The target was the sulfur carrier protein ThiS from Actinomycetota.

Target sequence: MRVVLNGDDTQFDDGATVRNVIDALALPAEGRGVAVAVDAEVVPRGQWESTILQEGARVEVLRAIQGG

Starting binder sequence: EPLSEEDERLLRRMREIAAQGIEEAEEKAKESKDIAKKWLRRVIEILEEMAEEGSPKVRAIIERVLKIFRKMLEKLQ

Co-folded model of the target and the binder:
Amino acid sequence: MRVVLNGDDTQFDDGATVRNVIDALALPAEGRGVAVAVDAEVVPRGQWESTILQEGARVEVLRAIQGG
Amino acid sequence: EPLSEEDERLLRRMREIAAQGIEEAEEKAKESKDIAKKWLRRVIEILEEMAEEGSPKVRAIIERVLKIFRKMLEKLQ
């Protein structure tokens, strides 16, 4: 399955979730200060594990300022 | 085609501002749609200025992030 992650074509298994994409970025397990949008719509943290990506989904992953 | 060091720094700053902007917008929307809309417009202005400073690749990336904020603002109508 092709996902456009932060503008880059990336391959994930069919049925991949937003959580799977976040884990692939090698971010701290907590995921604190991370915001995600799929096709320009924000996906709240509580929905990362239940949000299934479709072929060609555009995923933007953003980090908040730490300690600021 | 790697990004320059300046481009990477600009993108890192943009992503930090954007992530904070989304988090604050969600918090402010719990209080008032008007407060959240004003915040989103300000973040959009900042990001638009940063896009003008960036290379074409950086600008394209920031424009994708701008779509997120514009959609958030639209949903508060």

All structures and binding changes described here were predicted by computation, and none was measured.

## Design 1: positions 22 and 32

Swapping I to A at position 22 and S to D at position 32 gave a binder that ranked far lower than the starting design, which remained the baseline. Binder I22, in helix 1, had packed against target A35 and V42, whereas the loop residue S32 had no consistent contact. The variant could not be placed reliably on ThiS. Lost hydrophobic packing at position 22 seemed the likelier cause, although the swaps were not separated.

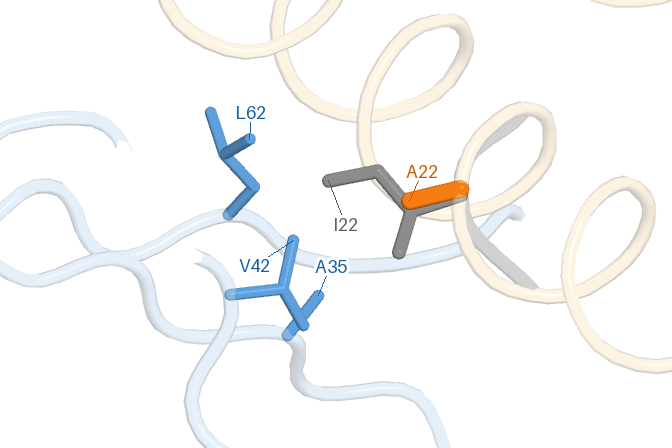
I to A at binder position 22, overlaid on the baseline pose, with the old side chain in gray, the new one in orange and target A35, V42 and L62 in blue. Only one of the repeated predictions is pictured each time, with dashes for its possible hydrogen bonds; only those that persist from model to model count as bonds in the text.

## Design 2: position 15

The swap of R to P at position 15 was disfavored by the calculation and was not kept. Binder R15, in helix 1, had rested against target L62, and with proline the binding mode became uncertain. The long aliphatic stem of arginine can cover a leucine, and proline probably lacked that reach.

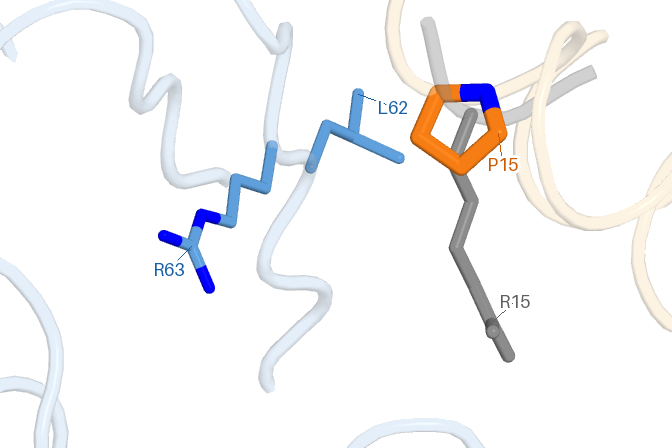
R to P at binder position 15, near target L62 and R63.

## Design 3: positions 16 and 18

With E to Y at position 16 and A to V at position 18, the design ranked far worse, and the baseline stood. These helix 1 residues had touched target I65 and L62, respectively. Added bulk may have crowded the helix against ThiS, but no dependable pose emerged to show a clash at either site.

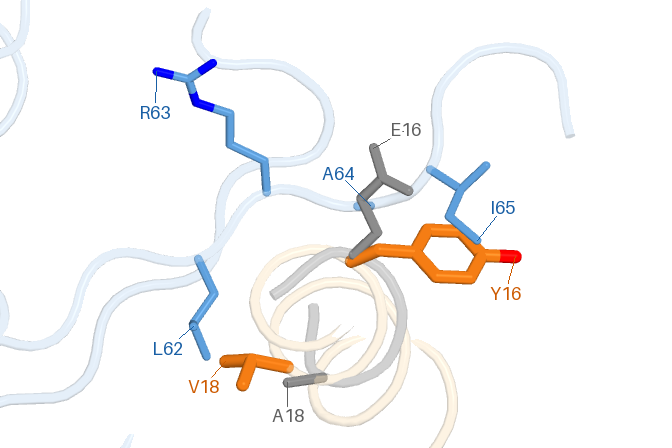
E to Y at binder position 16 and A to V at 18, overlaid on the baseline pose beside target L62, R63, A64 and I65.

## Design 4: positions 16 and 22

The pairing of E to D at position 16 with I to T at position 22 was expected to reduce affinity greatly and was dropped. Binder E16 had met target I65, and binder I22 had covered target A35 and V42. The new contacts could not be assigned. As in design 1, a smaller, less hydrophobic residue at position 22 plausibly suited this nonpolar patch poorly, though the shorter acid may also have contributed.

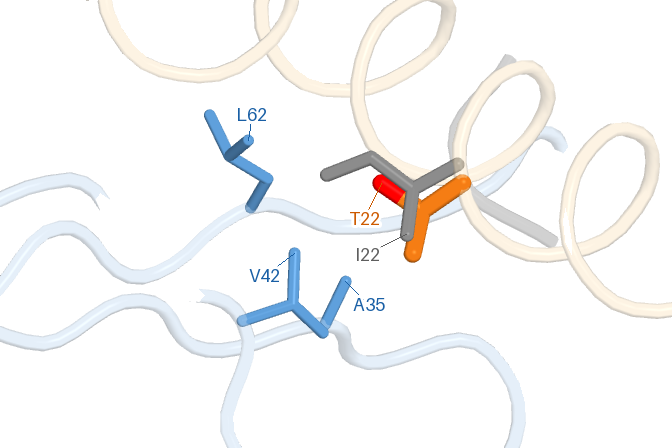
I to T at binder position 22, overlaid on the baseline pose beside target A35, V42 and L62.

## Design 5: positions 18 and 64

Swapping A to L at position 18 and R to F at position 64 was predicted to destabilize the complex substantially. Binder A18 had lain against target L62, while binder R64, in helix 3, had formed a salt bridge with target E60. Phenylalanine cannot supply that charge, and leucine needs more room than alanine. Without a trustworthy pose, either explanation remained possible. Neither swap was kept.

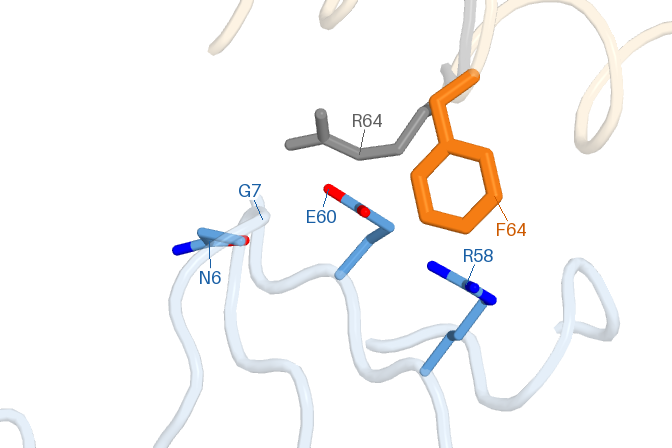
R to F at binder position 64, overlaid on the baseline pose near target N6, G7, R58 and E60.

## Design 6: position 64

On its own, R to A at position 64 ranked far lower than the baseline and was discarded. The swap removed the side chain that had paired with target E60, and the binder no longer had a well-defined placement. Because alanine is readily accommodated in helices, the result pointed to lost arginine interactions more than to a damaged helix.

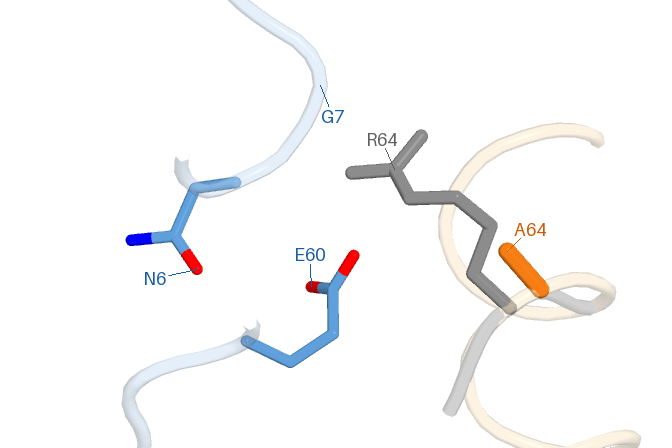
R to A at binder position 64, overlaid on the baseline pose near target N6, G7 and E60.

## Design 7: positions 26 and 64

Together, E to G at position 26 and R to E at position 64 were strongly disfavored by the calculation, leaving the baseline unchanged. Binder E26 had only grazed target V42, whereas binder R64 had offset the charge of target E60. No reliable complex was obtained. Repulsion between the two glutamates was a reasonable explanation, and glycine may additionally have loosened helix 1.

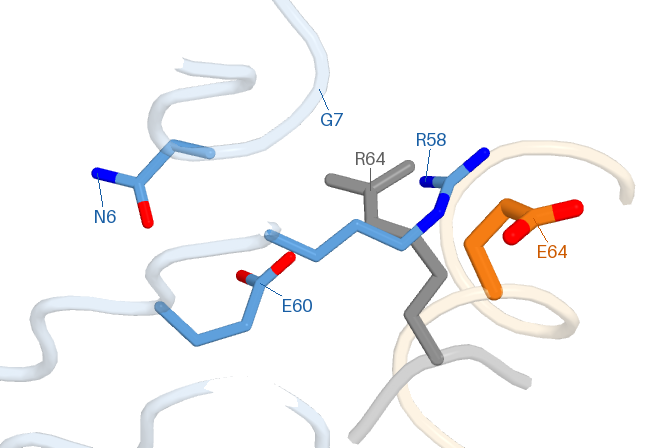
R to E at binder position 64, near target N6, G7, R58 and E60.

## Design 8: positions 19 and 65

A design carrying A to I at position 19 and V to W at position 65 ranked about level with the baseline, which was retained. Binder I19 kept the alanine's contacts with target L62, R63 and A64 and added G33. In helix 3, binder W65 reached target A35, A37 and E60 as well as L62, the valine's partner.

Elsewhere, binder M14 gained contact with target L62, but binder A18 lost it and binder I22 lost target A35. The larger side chains appeared to have redistributed the packing without a net benefit.

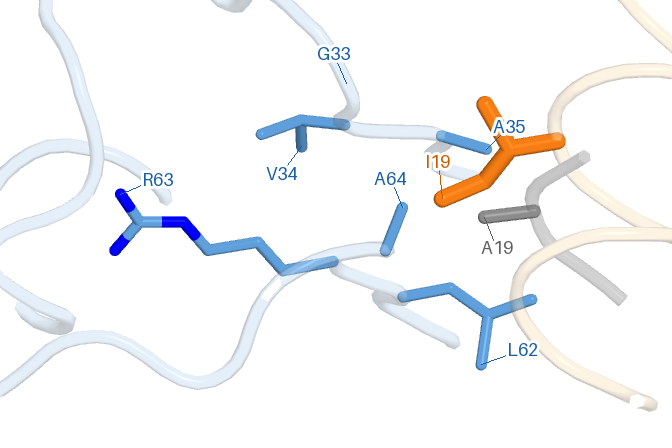
A to I at binder position 19, among target G33, V34, A35, L62, R63 and A64.

## Design 9: positions 20 and 72

Swaps of Q to W at position 20 and M to V at position 72 were expected to reduce affinity sharply and were not carried forward. Binder Q20 had made marginal contact with target A64, and binder M72, in helix 3, had packed against target V42. Valine may have been too short to replace the flexible methionine, or tryptophan too large for the interface edge. The variant's pose was too uncertain to distinguish these possibilities.

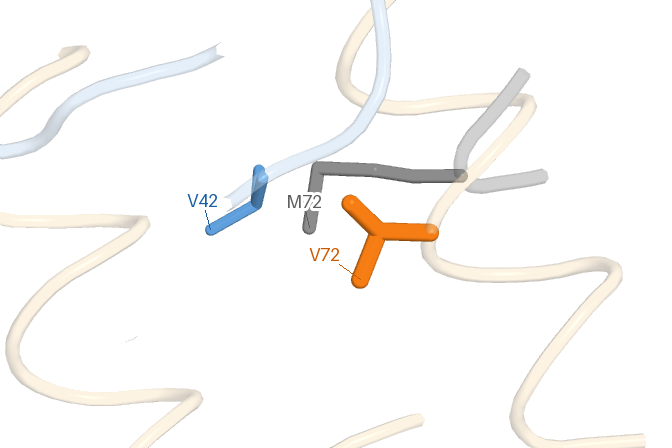
M to V at binder position 72, beside target V42.

## Design 10: positions 16 and 19

Combining E to A at position 16 with A to Y at position 19 left predicted affinity essentially unchanged, and the baseline stayed. Binder position 16 gave up its packing against target I65 and only brushed R63 and A64. Binder Y19 retained target A64 but exchanged L62 and R63 for G33, V34 and A35. The ring thus seemed to be accommodated by trading one set of contacts for another.

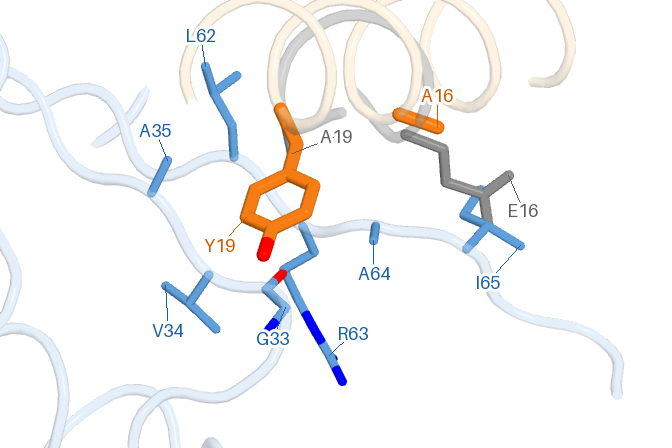
A to Y at binder position 19 and E to A at 16, with target G33 to A35 and L62 to I65.

## Design 11: positions 19 and 64

With A to G at position 19 and R to K at position 64, the binder ranked far worse and was set aside. Its placement on ThiS was unresolved. Glycine removed the methyl group that had sat against target L62, R63 and A64, and it also tends to weaken helices. Lysine preserved the positive charge but perhaps not the geometry of the bridge to target E60. Either swap could have been responsible.

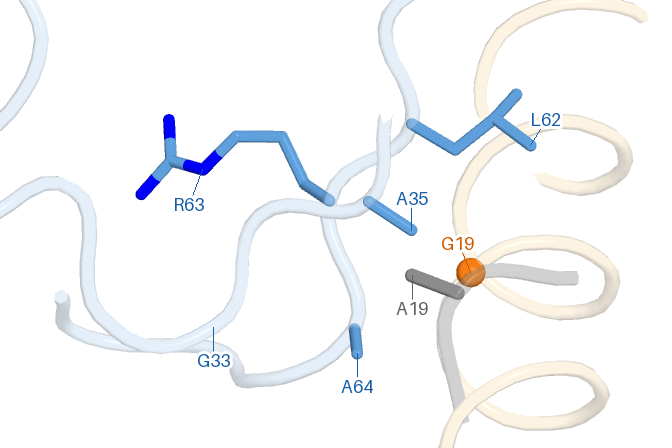
A to G at binder position 19, near target G33, A35, L62, R63 and A64.

## Design 12: position 15

The single swap of R to A at position 15 was predicted to destabilize the complex markedly and was rejected. No convincing pose remained once the side chain that had covered target L62 was shortened. Since helix-friendly alanine was disfavored as well as proline, the arginine side chain itself appeared to matter in this baseline.

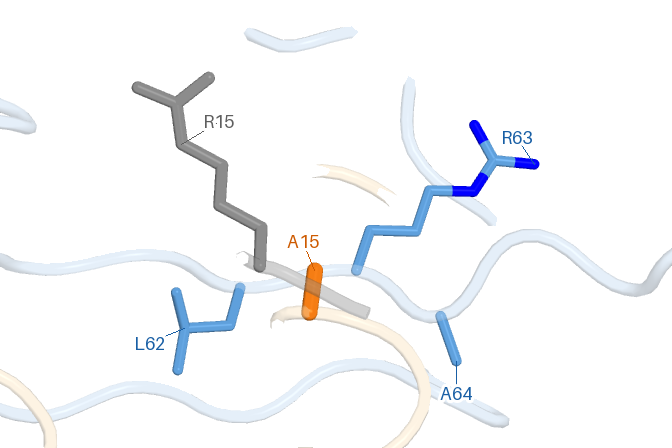
R to A at binder position 15, near target L62, R63 and A64.

## Design 13: positions 15 and 16

Changing R to M at position 15 and E to R at position 16 produced a design that ranked far lower and did not replace the baseline. The original residues had contacted target L62 and I65, respectively, but their replacements could not be located with confidence. A long nonpolar side chain at position 15 was evidently insufficient in this combination. The loss of charge there, or the new positive charge near target R63, may have been the cause.

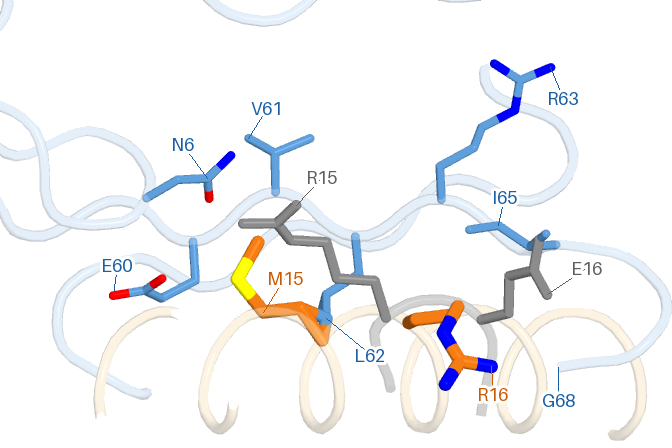
R to M at binder position 15 and E to R at 16, with target residues including E60, L62, R63 and I65.

## Design 14: positions 64 and 68

Two helix 3 swaps, R to N at position 64 and I to V at position 68, ranked worse than the baseline and were not adopted. Binder R64 had bridged to target E60, and binder I68 had packed against target A37, A40 and E60. Asparagine is short and neutral, and valine has one carbon fewer than isoleucine. Both interactions may therefore have suffered, although the modelled complex was too uncertain to confirm this.

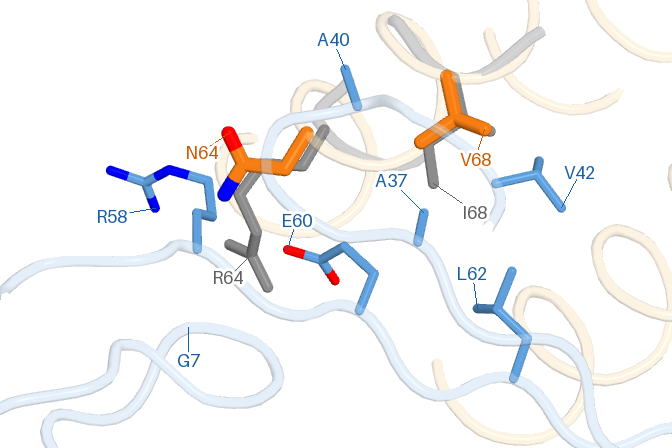
I to V at binder position 68 and R to N at 64, with target residues including A37, A40 and E60.

## Design 15: position 19

Made alone, A to V at position 19 was expected to enhance affinity greatly, and this design became the baseline. Binder V19 held on to target L62, R63 and A64 and also reached G33. Binder E16 now packed against target A64, while binder R15 and A18 lost their contacts with target L62.

A compact, branched side chain probably filled the space between target G33 and the L62 to A64 segment better than alanine. Isoleucine had touched the same residues in design 8 without a gain, so the contacts alone did not explain the result. Its extra bulk or the accompanying tryptophan may have cancelled the benefit.

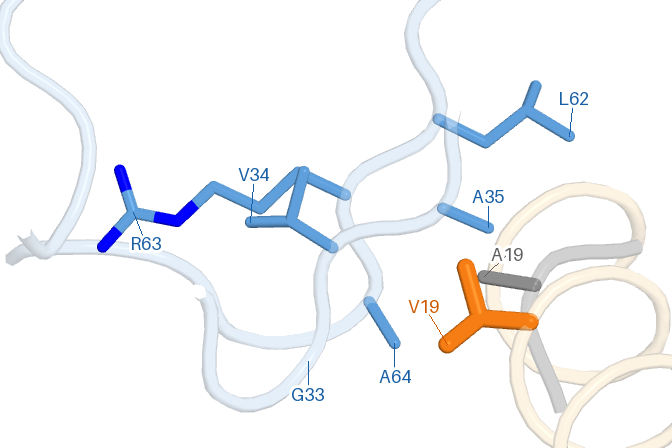
A to V at binder position 19, among target G33, V34, A35, L62, R63 and A64.

## Design 16: position 16

On the V19 baseline, E to V at position 16 ranked about the same and was not retained. Glutamate and valine both lay against target A64. This suggested that the contact relied on the carbon portion of the side chain and had little need for its charge.

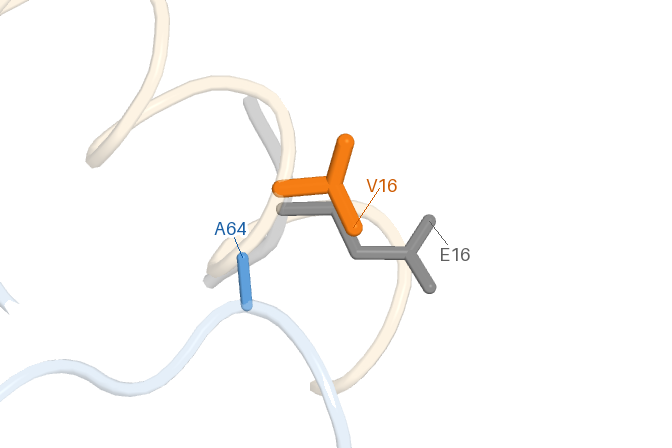
E to V at binder position 16, beside target A64.

## Design 17: positions 16 and 64

The swaps E to D at position 16 and R to K at position 64 were heavily disfavored by the calculation, so the baseline held. Binder E16 had packed against target A64. Binder R64 had both packed and formed a salt bridge with target E60, and had hydrogen-bonded to the backbone of target N6.

Although both charges were conserved, the variant had no clear binding mode. Lysine may have been unable to engage both partners as the broad guanidinium group of arginine had. However, each swap had already appeared in a much lower-ranked pair, and neither was tested alone.

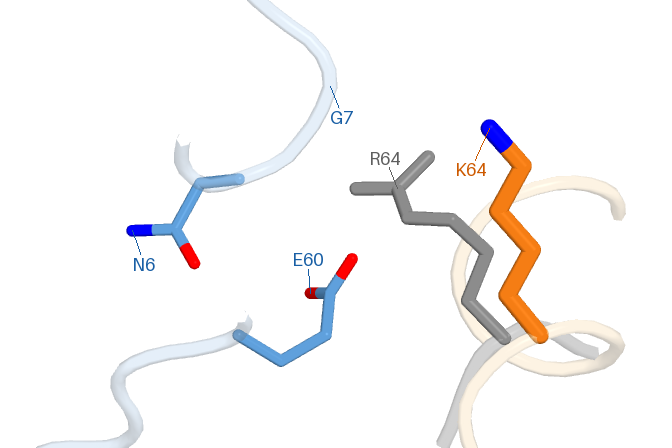
R to K at binder position 64, overlaid on the baseline pose near target N6, G7 and E60.

## Design 18: positions 23 and 26

With E to D at position 23 and E to L at position 26, the design ranked higher, and both helix 1 swaps joined V19 in the baseline. Binder E23 had scarcely reached target G33, whereas D23 formed a salt bridge with target R45. Binder L26, like the glutamate before it, only skimmed target V42. The new charge pair was the most visible explanation, with the shorter acid perhaps better positioned for the arginine, but a contribution from leucine could not be excluded.

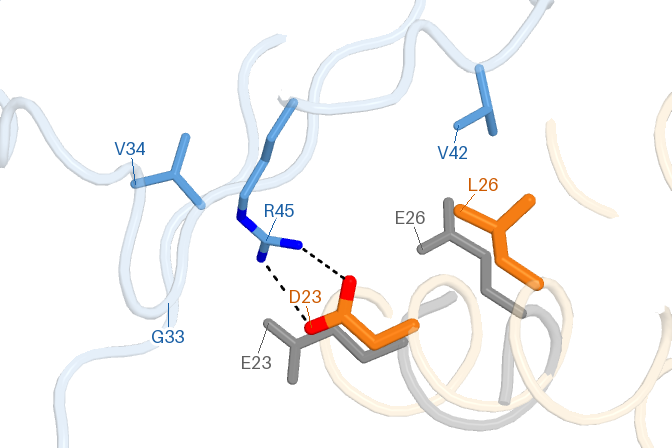
E to D at binder position 23 and E to L at 26, near target G33, V34, V42 and R45.

## Design 19: position 16

When E to V at position 16 was repeated on the updated baseline, the predicted stability of the complex hardly changed, and E16 was kept. Either residue again packed against target A64, supporting the inference that the charge at this position contributed little.

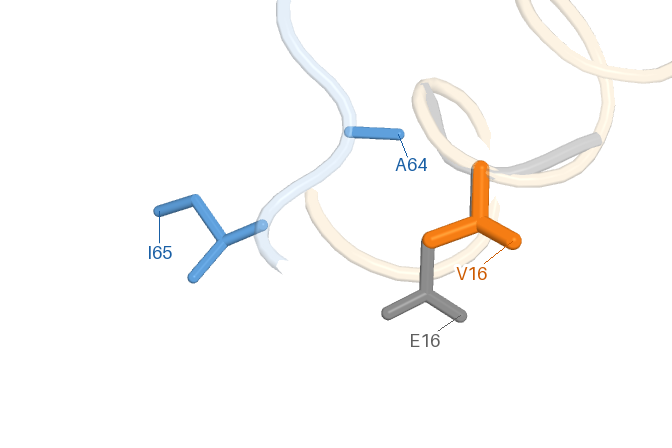
E to V at binder position 16, beside target A64 and I65.

## The final design and what the predictions favored

Design 18 was the best overall and ranked far better than the starting binder, with a confidently predicted interface. It carried A to V at position 19, E to D at position 23 and E to L at position 26.

Final binder sequence: EPLSEEDERLLRRMREIAVQGIDEALEKAKESKDIAKKWLRRVIEILEEMAEEGSPKVRAIIERVLKIFRKMLEKLQ

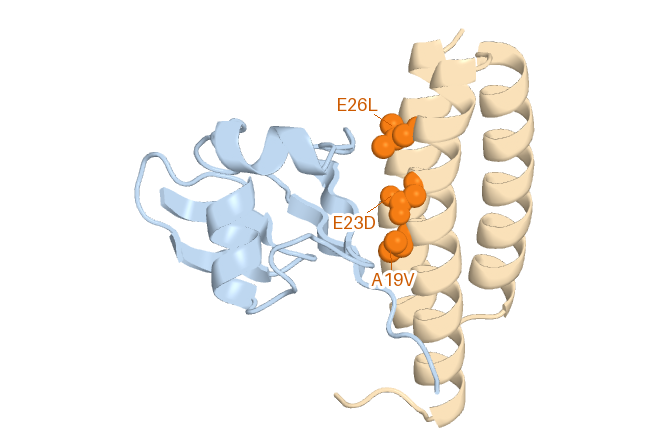
The final complex, with ThiS in pale blue, the binder in pale orange and the side chains that differ from the start as orange spheres.

The predictions favored a hydrophobic face built from binder helices 1 and 3. In helix 1, V19 fitted against target G33, L62, R63 and A64, and I22 covered target A35 and V42. In helix 3, V65 met target L62, I68 met target A37, A40 and E60, and M72 met target V42. The clearest gain came from a small, branched side chain at position 19, where larger residues, tested only alongside other swaps, gave no advantage.

Around this face, the calculation favored complementary charges. Binder R64 engaged target E60 and the N6 backbone, binder D23 paired with target R45, and binder K75 paired with target E41, while binder K71 packed against target A40 and E41. Binder position 16 accepted either glutamate or valine.

The predictions argued against replacing binder R64, since every design that did so ranked lower, even with lysine. The same held for R15 in the starting binder, although its packing contact was absent from the final complex. On the weaker evidence of paired swaps, they also discouraged glycine at position 19, aspartate at 16, added bulk at 18, and smaller side chains at 22, 68 and 72.